The surface we are looking at belongs to an MD-2-related lipid-recognition domain-containing protein from Rhipicephalinae ticks. A nanobody covered a patch of its strands and neighboring loops, where exposed backbone lay among polar and hydrophobic side chains. Every structure and binding effect I describe came from computational prediction, with nothing measured.

Here is the target: MFPQFYTGGDFKEVRVNPCTQLPCNFERGKSVGIEVDFTPEANFDRLQATFKGELTPGTWLPLPGFKKNACAKSGLECPLEAGKQYTFSKQISVLPSFPTLEIKAEVRLKAGNGTTIFCFYVPVKIV

And here is the starting nanobody: QVQLVESGGGLVQPGGSLRLSCAASGFTSSSFAMGWFRQDPGKEREFVAALLWSDGTAAYADSVKGRFTISRDNAKNTLYLQMNNPKPEDTAVYYCARTAFNVISRGAEFYQYWGQGTQVTVSS

Numbering runs sequentially along each chain, without an antibody scheme. At the start, most of the interface came from the nanobody's third binding loop, CDR3. Its A100 and N102 formed backbone hydrogen bonds with target V14, and I104 did the same with target T20 and L22. Around them, binder F101, V103 and F110 lay against largely hydrophobic surface. From CDR1, S29 hydrogen-bonded to target E13 and S31 rested on target R15, while L52 in CDR2 met target T20. Each candidate was built from, and compared with, the best design so far, which I'll call the baseline.

The first candidate, L52V/A59N/F101L/R106L, was predicted to weaken binding greatly. Binder F101 had nestled among target F5, V14, F120 and V122, and L52 had covered target T20, whereas A59 and R106 only grazed target Q21. Smaller side chains may have loosened the packing, but the candidate could not be placed reliably, and no single substitution could be blamed.

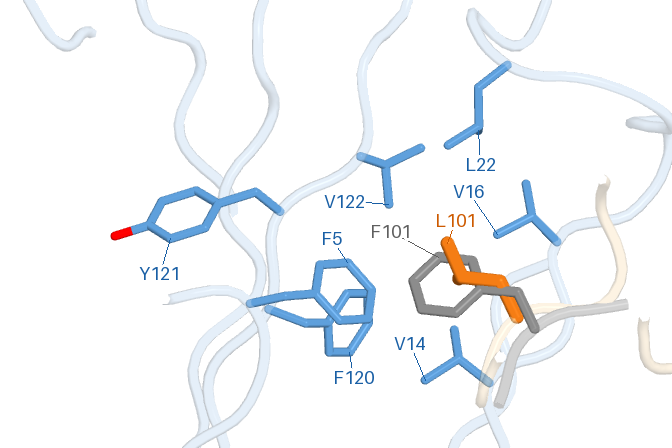
F101L is shown near target F5, V14, F120 and V122, with the old side chain gray, the new one orange and target residues blue. The close-ups each come from a single predicted structure, whose polar contacts are dashed; the text counts only contacts that most of the models share.

G107L, in CDR3, was expected to help, and it became the baseline. Neither the glycine nor the leucine kept a steady contact with the target, and binder F101 lost its packing against target F5, so the contacts did not explain the gain. Replacing a flexible glycine may have restricted the loop's shape.

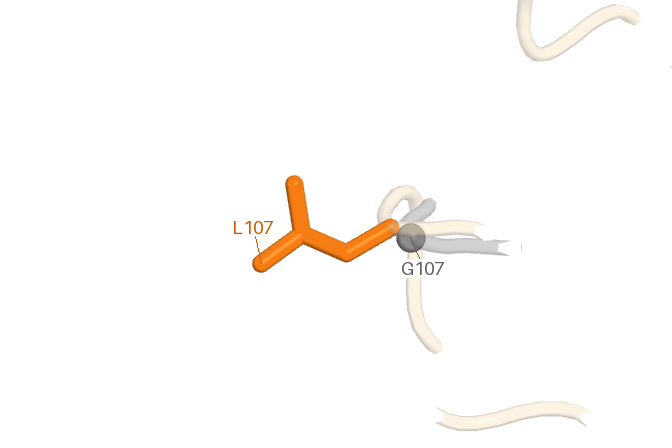
G107L is shown with no target residue close enough to be drawn.

Next came S31F/F101I/I104N/Q112G, which was expected to hurt badly. In the baseline, binder S31 lay against target R15, F101 against target F11, V14 and F120, I104 against target Q21, and Q112 against target Y6. No dependable arrangement emerged afterward. Adding bulk in CDR1 while shrinking or polarizing CDR3 side chains plausibly disturbed too much at once.

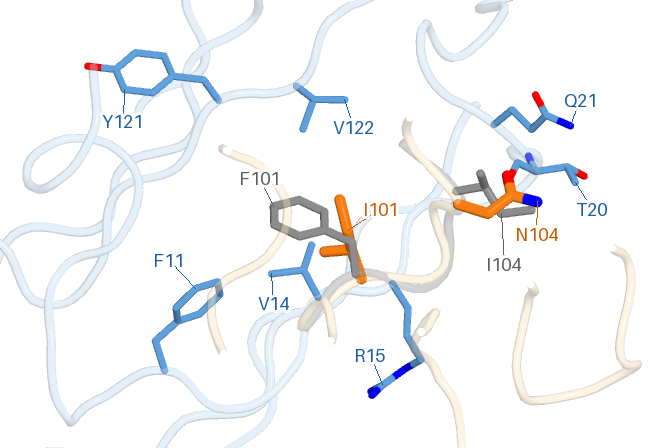
F101I and I104N are overlaid on the baseline pose, near target F11, V14, T20 and Q21.

On its own, A100I was predicted to weaken binding sharply. The alanine's backbone had paired with that of target V14, and with isoleucine the model found no convincing complex. A branched side chain may have been hard to accommodate in CDR3 as it then stood.

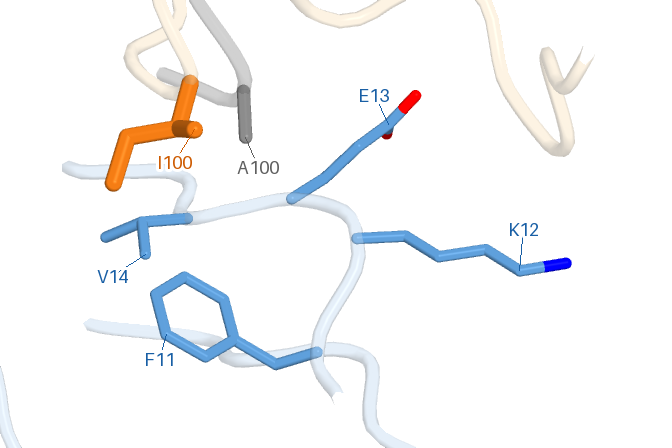
A100I appears beside target F11, K12, E13 and V14.

N102L was also expected to hurt a great deal. Besides pairing with the backbone of target V14, this CDR3 asparagine had leaned on R15 and hydrogen-bonded to N17 and the backbone of V16. Leucine is similar in size, but its side chain cannot form hydrogen bonds, which may be why no reliable pose remained.

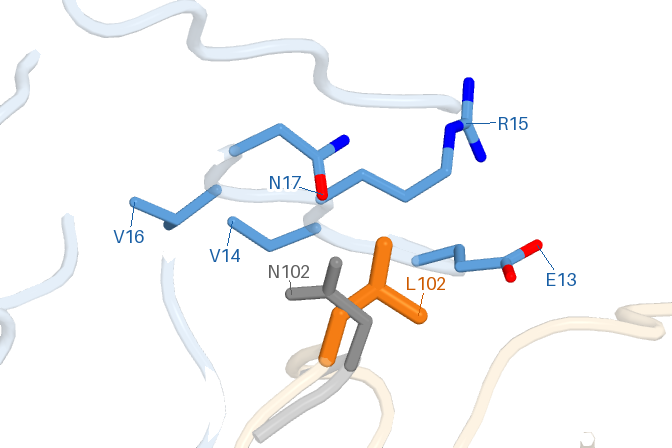
N102L is overlaid on the baseline pose, alongside target V14, R15, V16 and N17.

For L52F/A100G/V103D/Y113R, the prediction was much weaker binding. Binder V103 had sat against target C19, T20 and L22, where burying a charged aspartate would probably be costly. The candidate also enlarged the side chain facing target T20 and made the backbone opposite target V14 more flexible; binder Y113 had no steady partner. Its placement was uncertain, and the causes could not be separated.

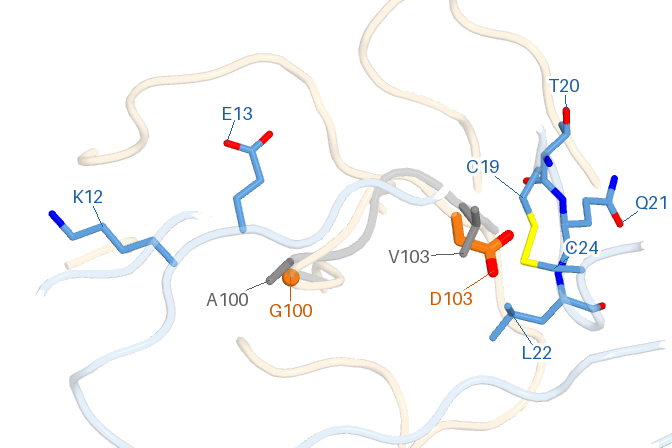
V103D and A100G are overlaid on the baseline pose, with target E13, C19, T20 and L22.

S29F/S31D/F101A/E109D was predicted to weaken binding substantially. Here the nanobody adopted a different pose. Its positions 29 and 31 let go of target E13 and R15, and A101 touched target F5 instead of F11, V14 and F120. Binder position 109 left target F2 for Q21 and L22, hydrogen-bonding to the L22 backbone. Those new contacts apparently did not repay the losses.

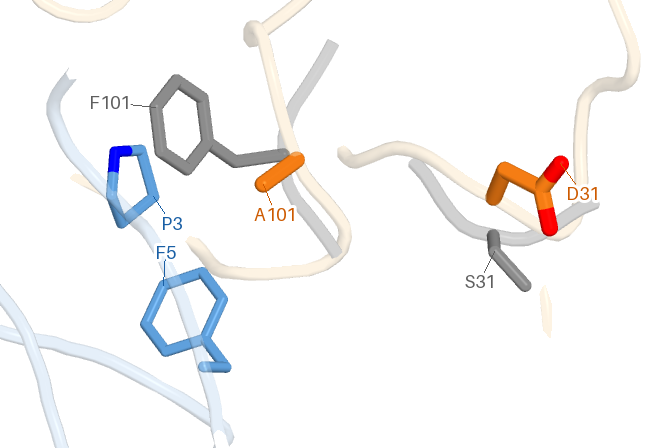
F101A and S31D are shown with target P3 and F5, the old binder laid onto the new pose.

The combination S29A/L52M/S105D/E109S was expected to hurt severely. It removed the binder hydroxyl facing target E13, changed the side chains resting on target T20 and F2, and put a charge where binder S105 had met the hydrophobic target L22. Any of these could have mattered, and there was no trustworthy structure to decide among them.

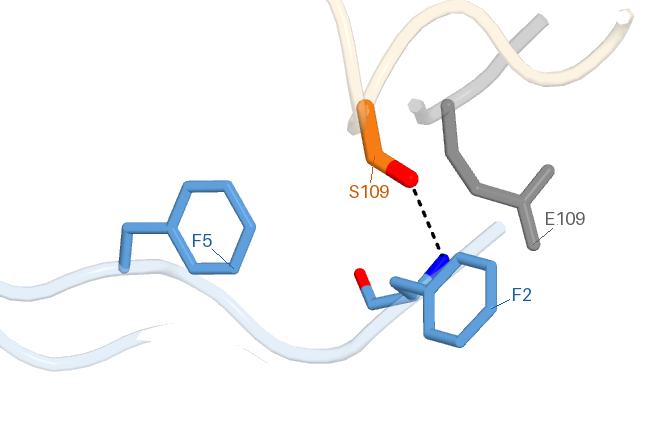
E109S appears with target F2 and F5.

S31N, in CDR1, was predicted to strengthen binding and was carried forward. Serine had simply rested on target R15. Asparagine kept that contact while also packing against target E13 and hydrogen-bonding to it. A neutral amide seemed a reasonable match for a spot bordered by opposite charges, although that did not establish the cause of the gain.

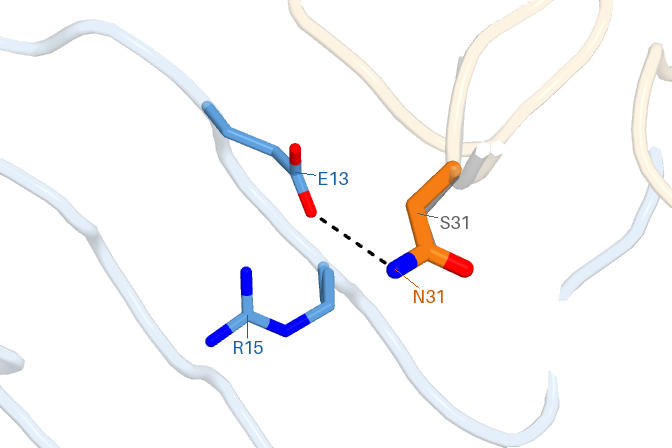
S31N is shown beside target E13 and R15.

S30N/N31S/T57S/R106S was expected to hurt. The restored S31 kept the asparagine's contacts with target E13 and R15, and binder positions 30 and 57 had no steady partners before or after. Position 106 lost a glancing touch on target Q21, while binder L107 gained packing against target F5. These small differences offered no clear explanation.

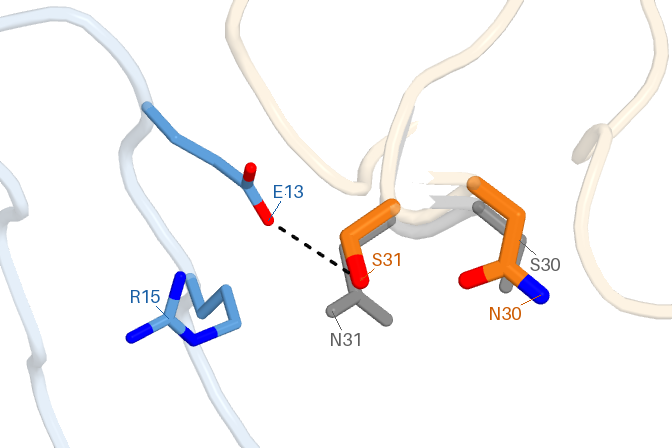
N31S and S30N appear with target E13 and R15.

A58T/A100I/F101L/F110Y was predicted to strengthen binding, and it became the baseline. Binder I100 kept the backbone bond to target V14 and packed against F2 and V14 as well as F11. Binder L101 stayed on target V14 but exchanged F120 for L22. Binder Y110 held on to target L22, traded F5 for F2 and P123, and hydrogen-bonded to the backbone of Y121, presumably through its new hydroxyl. T58, in CDR2, merely brushed target Q21.

Remember that A100I alone had been expected to hurt badly. Perhaps the smaller neighbor at 101 now made room for it, but other positions had changed too, so that remained an inference.

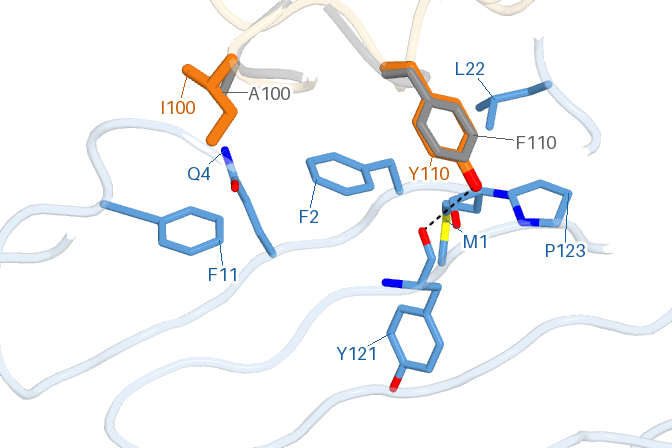
F110Y and A100I are shown among target F2, F11, L22, Y121 and P123.

With N102W, binding was predicted to weaken drastically. The asparagine's hydrogen bonds along target V14, V16 and N17 gave way to a complex that could not be modelled with confidence. Tryptophan was probably too bulky and, like leucine, unable to reproduce the amide's bonding pattern.

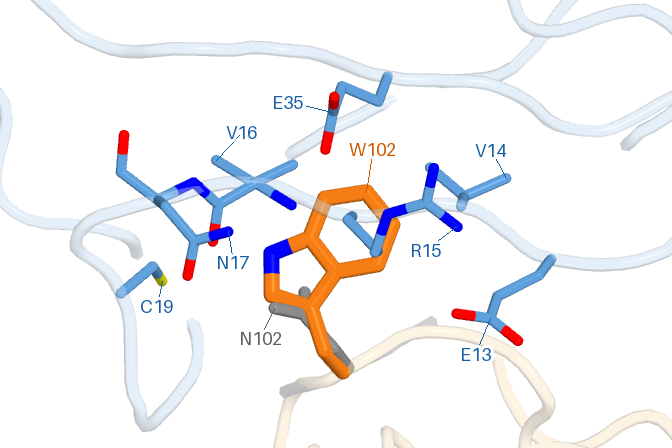
N102W is overlaid on the baseline pose, near target V14, R15, V16 and N17.

The single reversion N31S was expected to hurt considerably. Yet serine still hydrogen-bonded to target E13 and lay against E13 and R15, and binder Y110 even gained contact with target P3. The comparison isolated a preference for asparagine at 31, but the contacts did not account for it.

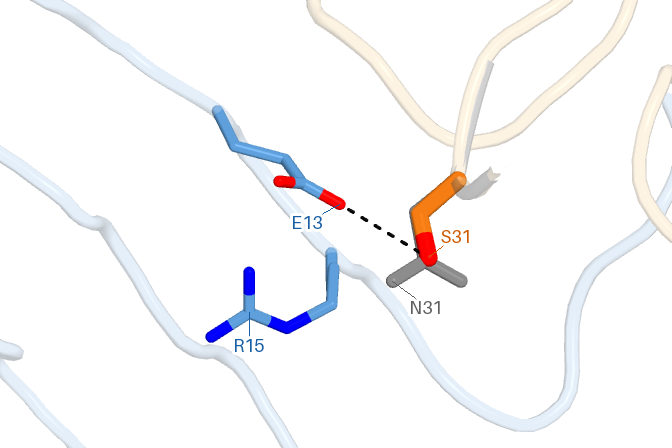
N31S appears next to target E13 and R15.

Another reversion, I100A, was predicted to weaken binding. Alanine preserved the backbone bond to target V14 but gave up the packing against F2, F11 and V14. In this version of CDR3, then, the larger side chain seemed to earn its place by covering hydrophobic surface.

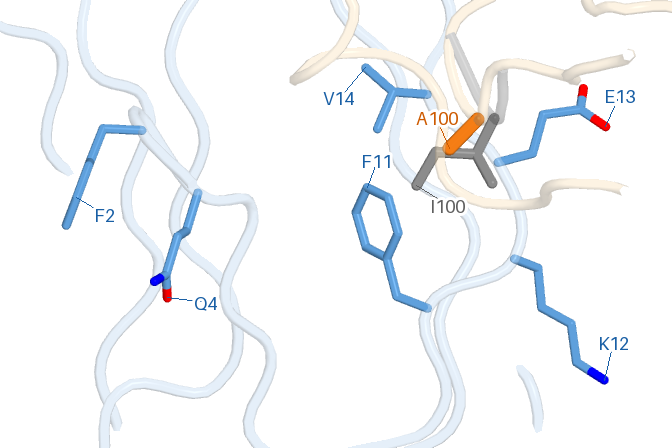
I100A is shown with target F2, F11 and V14.

N31D was expected to hurt markedly. Aspartate stayed against target R15 and formed a salt bridge with it, but lost the hydrogen bond to target E13 and brought a negative charge close to that glutamate. The repulsion and lost bond probably outweighed the attraction, a reminder to check all of a charge's neighbors.

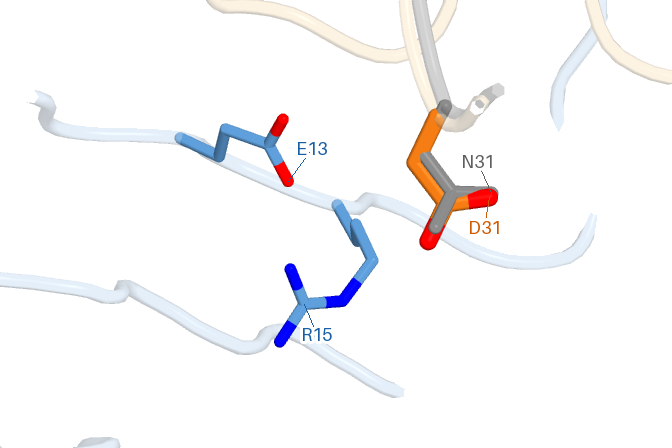
N31D is drawn beside target E13 and R15.

S29T/N31S/T57I/L101Y was predicted to weaken binding greatly. Binder Y101 kept target V14, left L22 for F120 and hydrogen-bonded to the backbone of Y121, but the pose shifted, and binder I100 and Y110 both lost target F2. In CDR1, T29 touched target E13 without a hydrogen bond, while S31 kept its bond but lost its packing. I57, in CDR2, settled on target T20. Since N31S alone had been costly, the tyrosine could not be singled out.

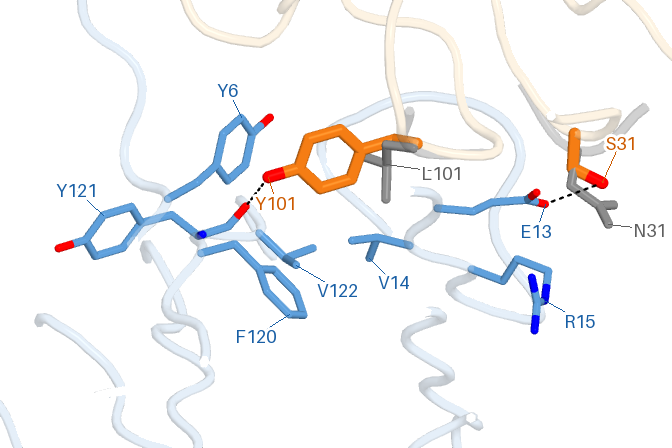
L101Y and N31S appear with target E13, V14, R15, F120 and Y121.

S29H was expected to hurt. Histidine retained the hydrogen bond to target E13 and added packing against it, yet binder I100 and Y110 again lost target F2. A larger residue in CDR1 may have gained local contact at the expense of the fit of CDR3.

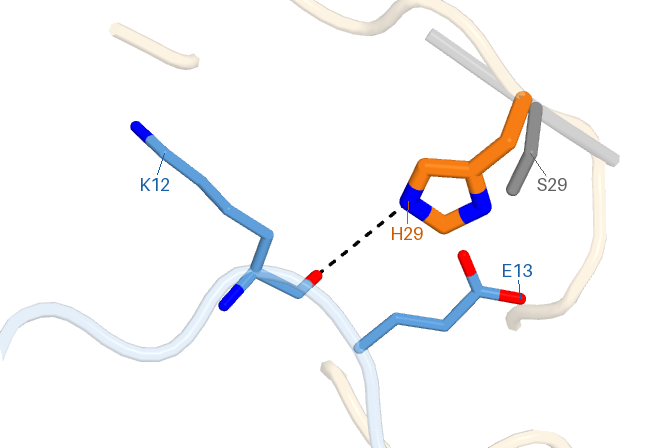
S29H is shown near target K12 and E13.

For N31S/I100A/L101F/R106S, binding was predicted to weaken sharply. It undid the baseline's choices facing target E13 and R15 and the hydrophobic F2, F11, V14 and L22; binder R106 had no steady contact to lose. No reliable pose emerged, and the decline agreed with the separate reversions at 31 and 100.

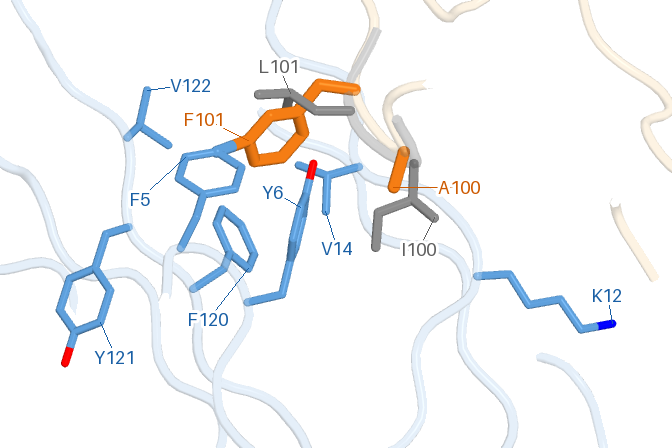
I100A and L101F are shown with target F5, V14, F120 and V122.

The best design overall therefore came from the A58T/A100I/F101L/F110Y candidate, which also carried G107L and S31N. It was predicted to bind far more strongly than the starting nanobody, and its interface was modelled with confidence.

Here is its sequence: QVQLVESGGGLVQPGGSLRLSCAASGFTSSNFAMGWFRQDPGKEREFVAALLWSDGTTAYADSVKGRFTISRDNAKNTLYLQMNNPKPEDTAVYYCARTILNVISRLAEYYQYWGQGTQVTVSS

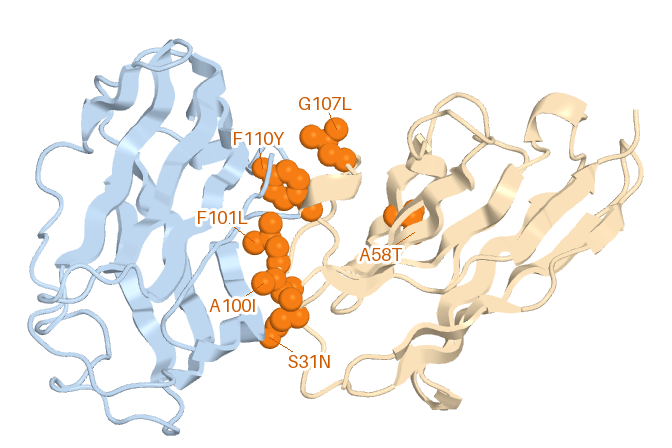
The whole final complex shows the target in pale blue and the binder in pale orange, with side chains that differ from the start as orange spheres.

So what did this target want from a binder? The predictions favored a CDR3 whose backbone paired with target V14 through positions 100 and 102, and with target T20 and L22 through I104. They favored asparagine at 102, facing target V16 and N17, flanked by hydrophobic side chains: I100 together with L101 over target F2, F11, V14 and L22, and V103 against the target loop from C19 to L22. Binder Y110 added aromatic packing and a bond to the backbone of target Y121, though its contribution was never isolated. In CDR1 they favored compact, neutral hydrogen-bonding residues, S29 and N31, facing target E13. They also preferred leucine to glycine at binder position 107, without any steady contact to explain it.

The predictions argued against hydrophobic or bulky replacements at binder position 102, serine or a negative charge at 31, and histidine at 29. Aspartates beside target L22 also looked unfavorable, though they were tried only in combinations. And they warned against judging a side chain apart from its surroundings, since the same isoleucine at 100 was expected to hurt in one setting and to help in another.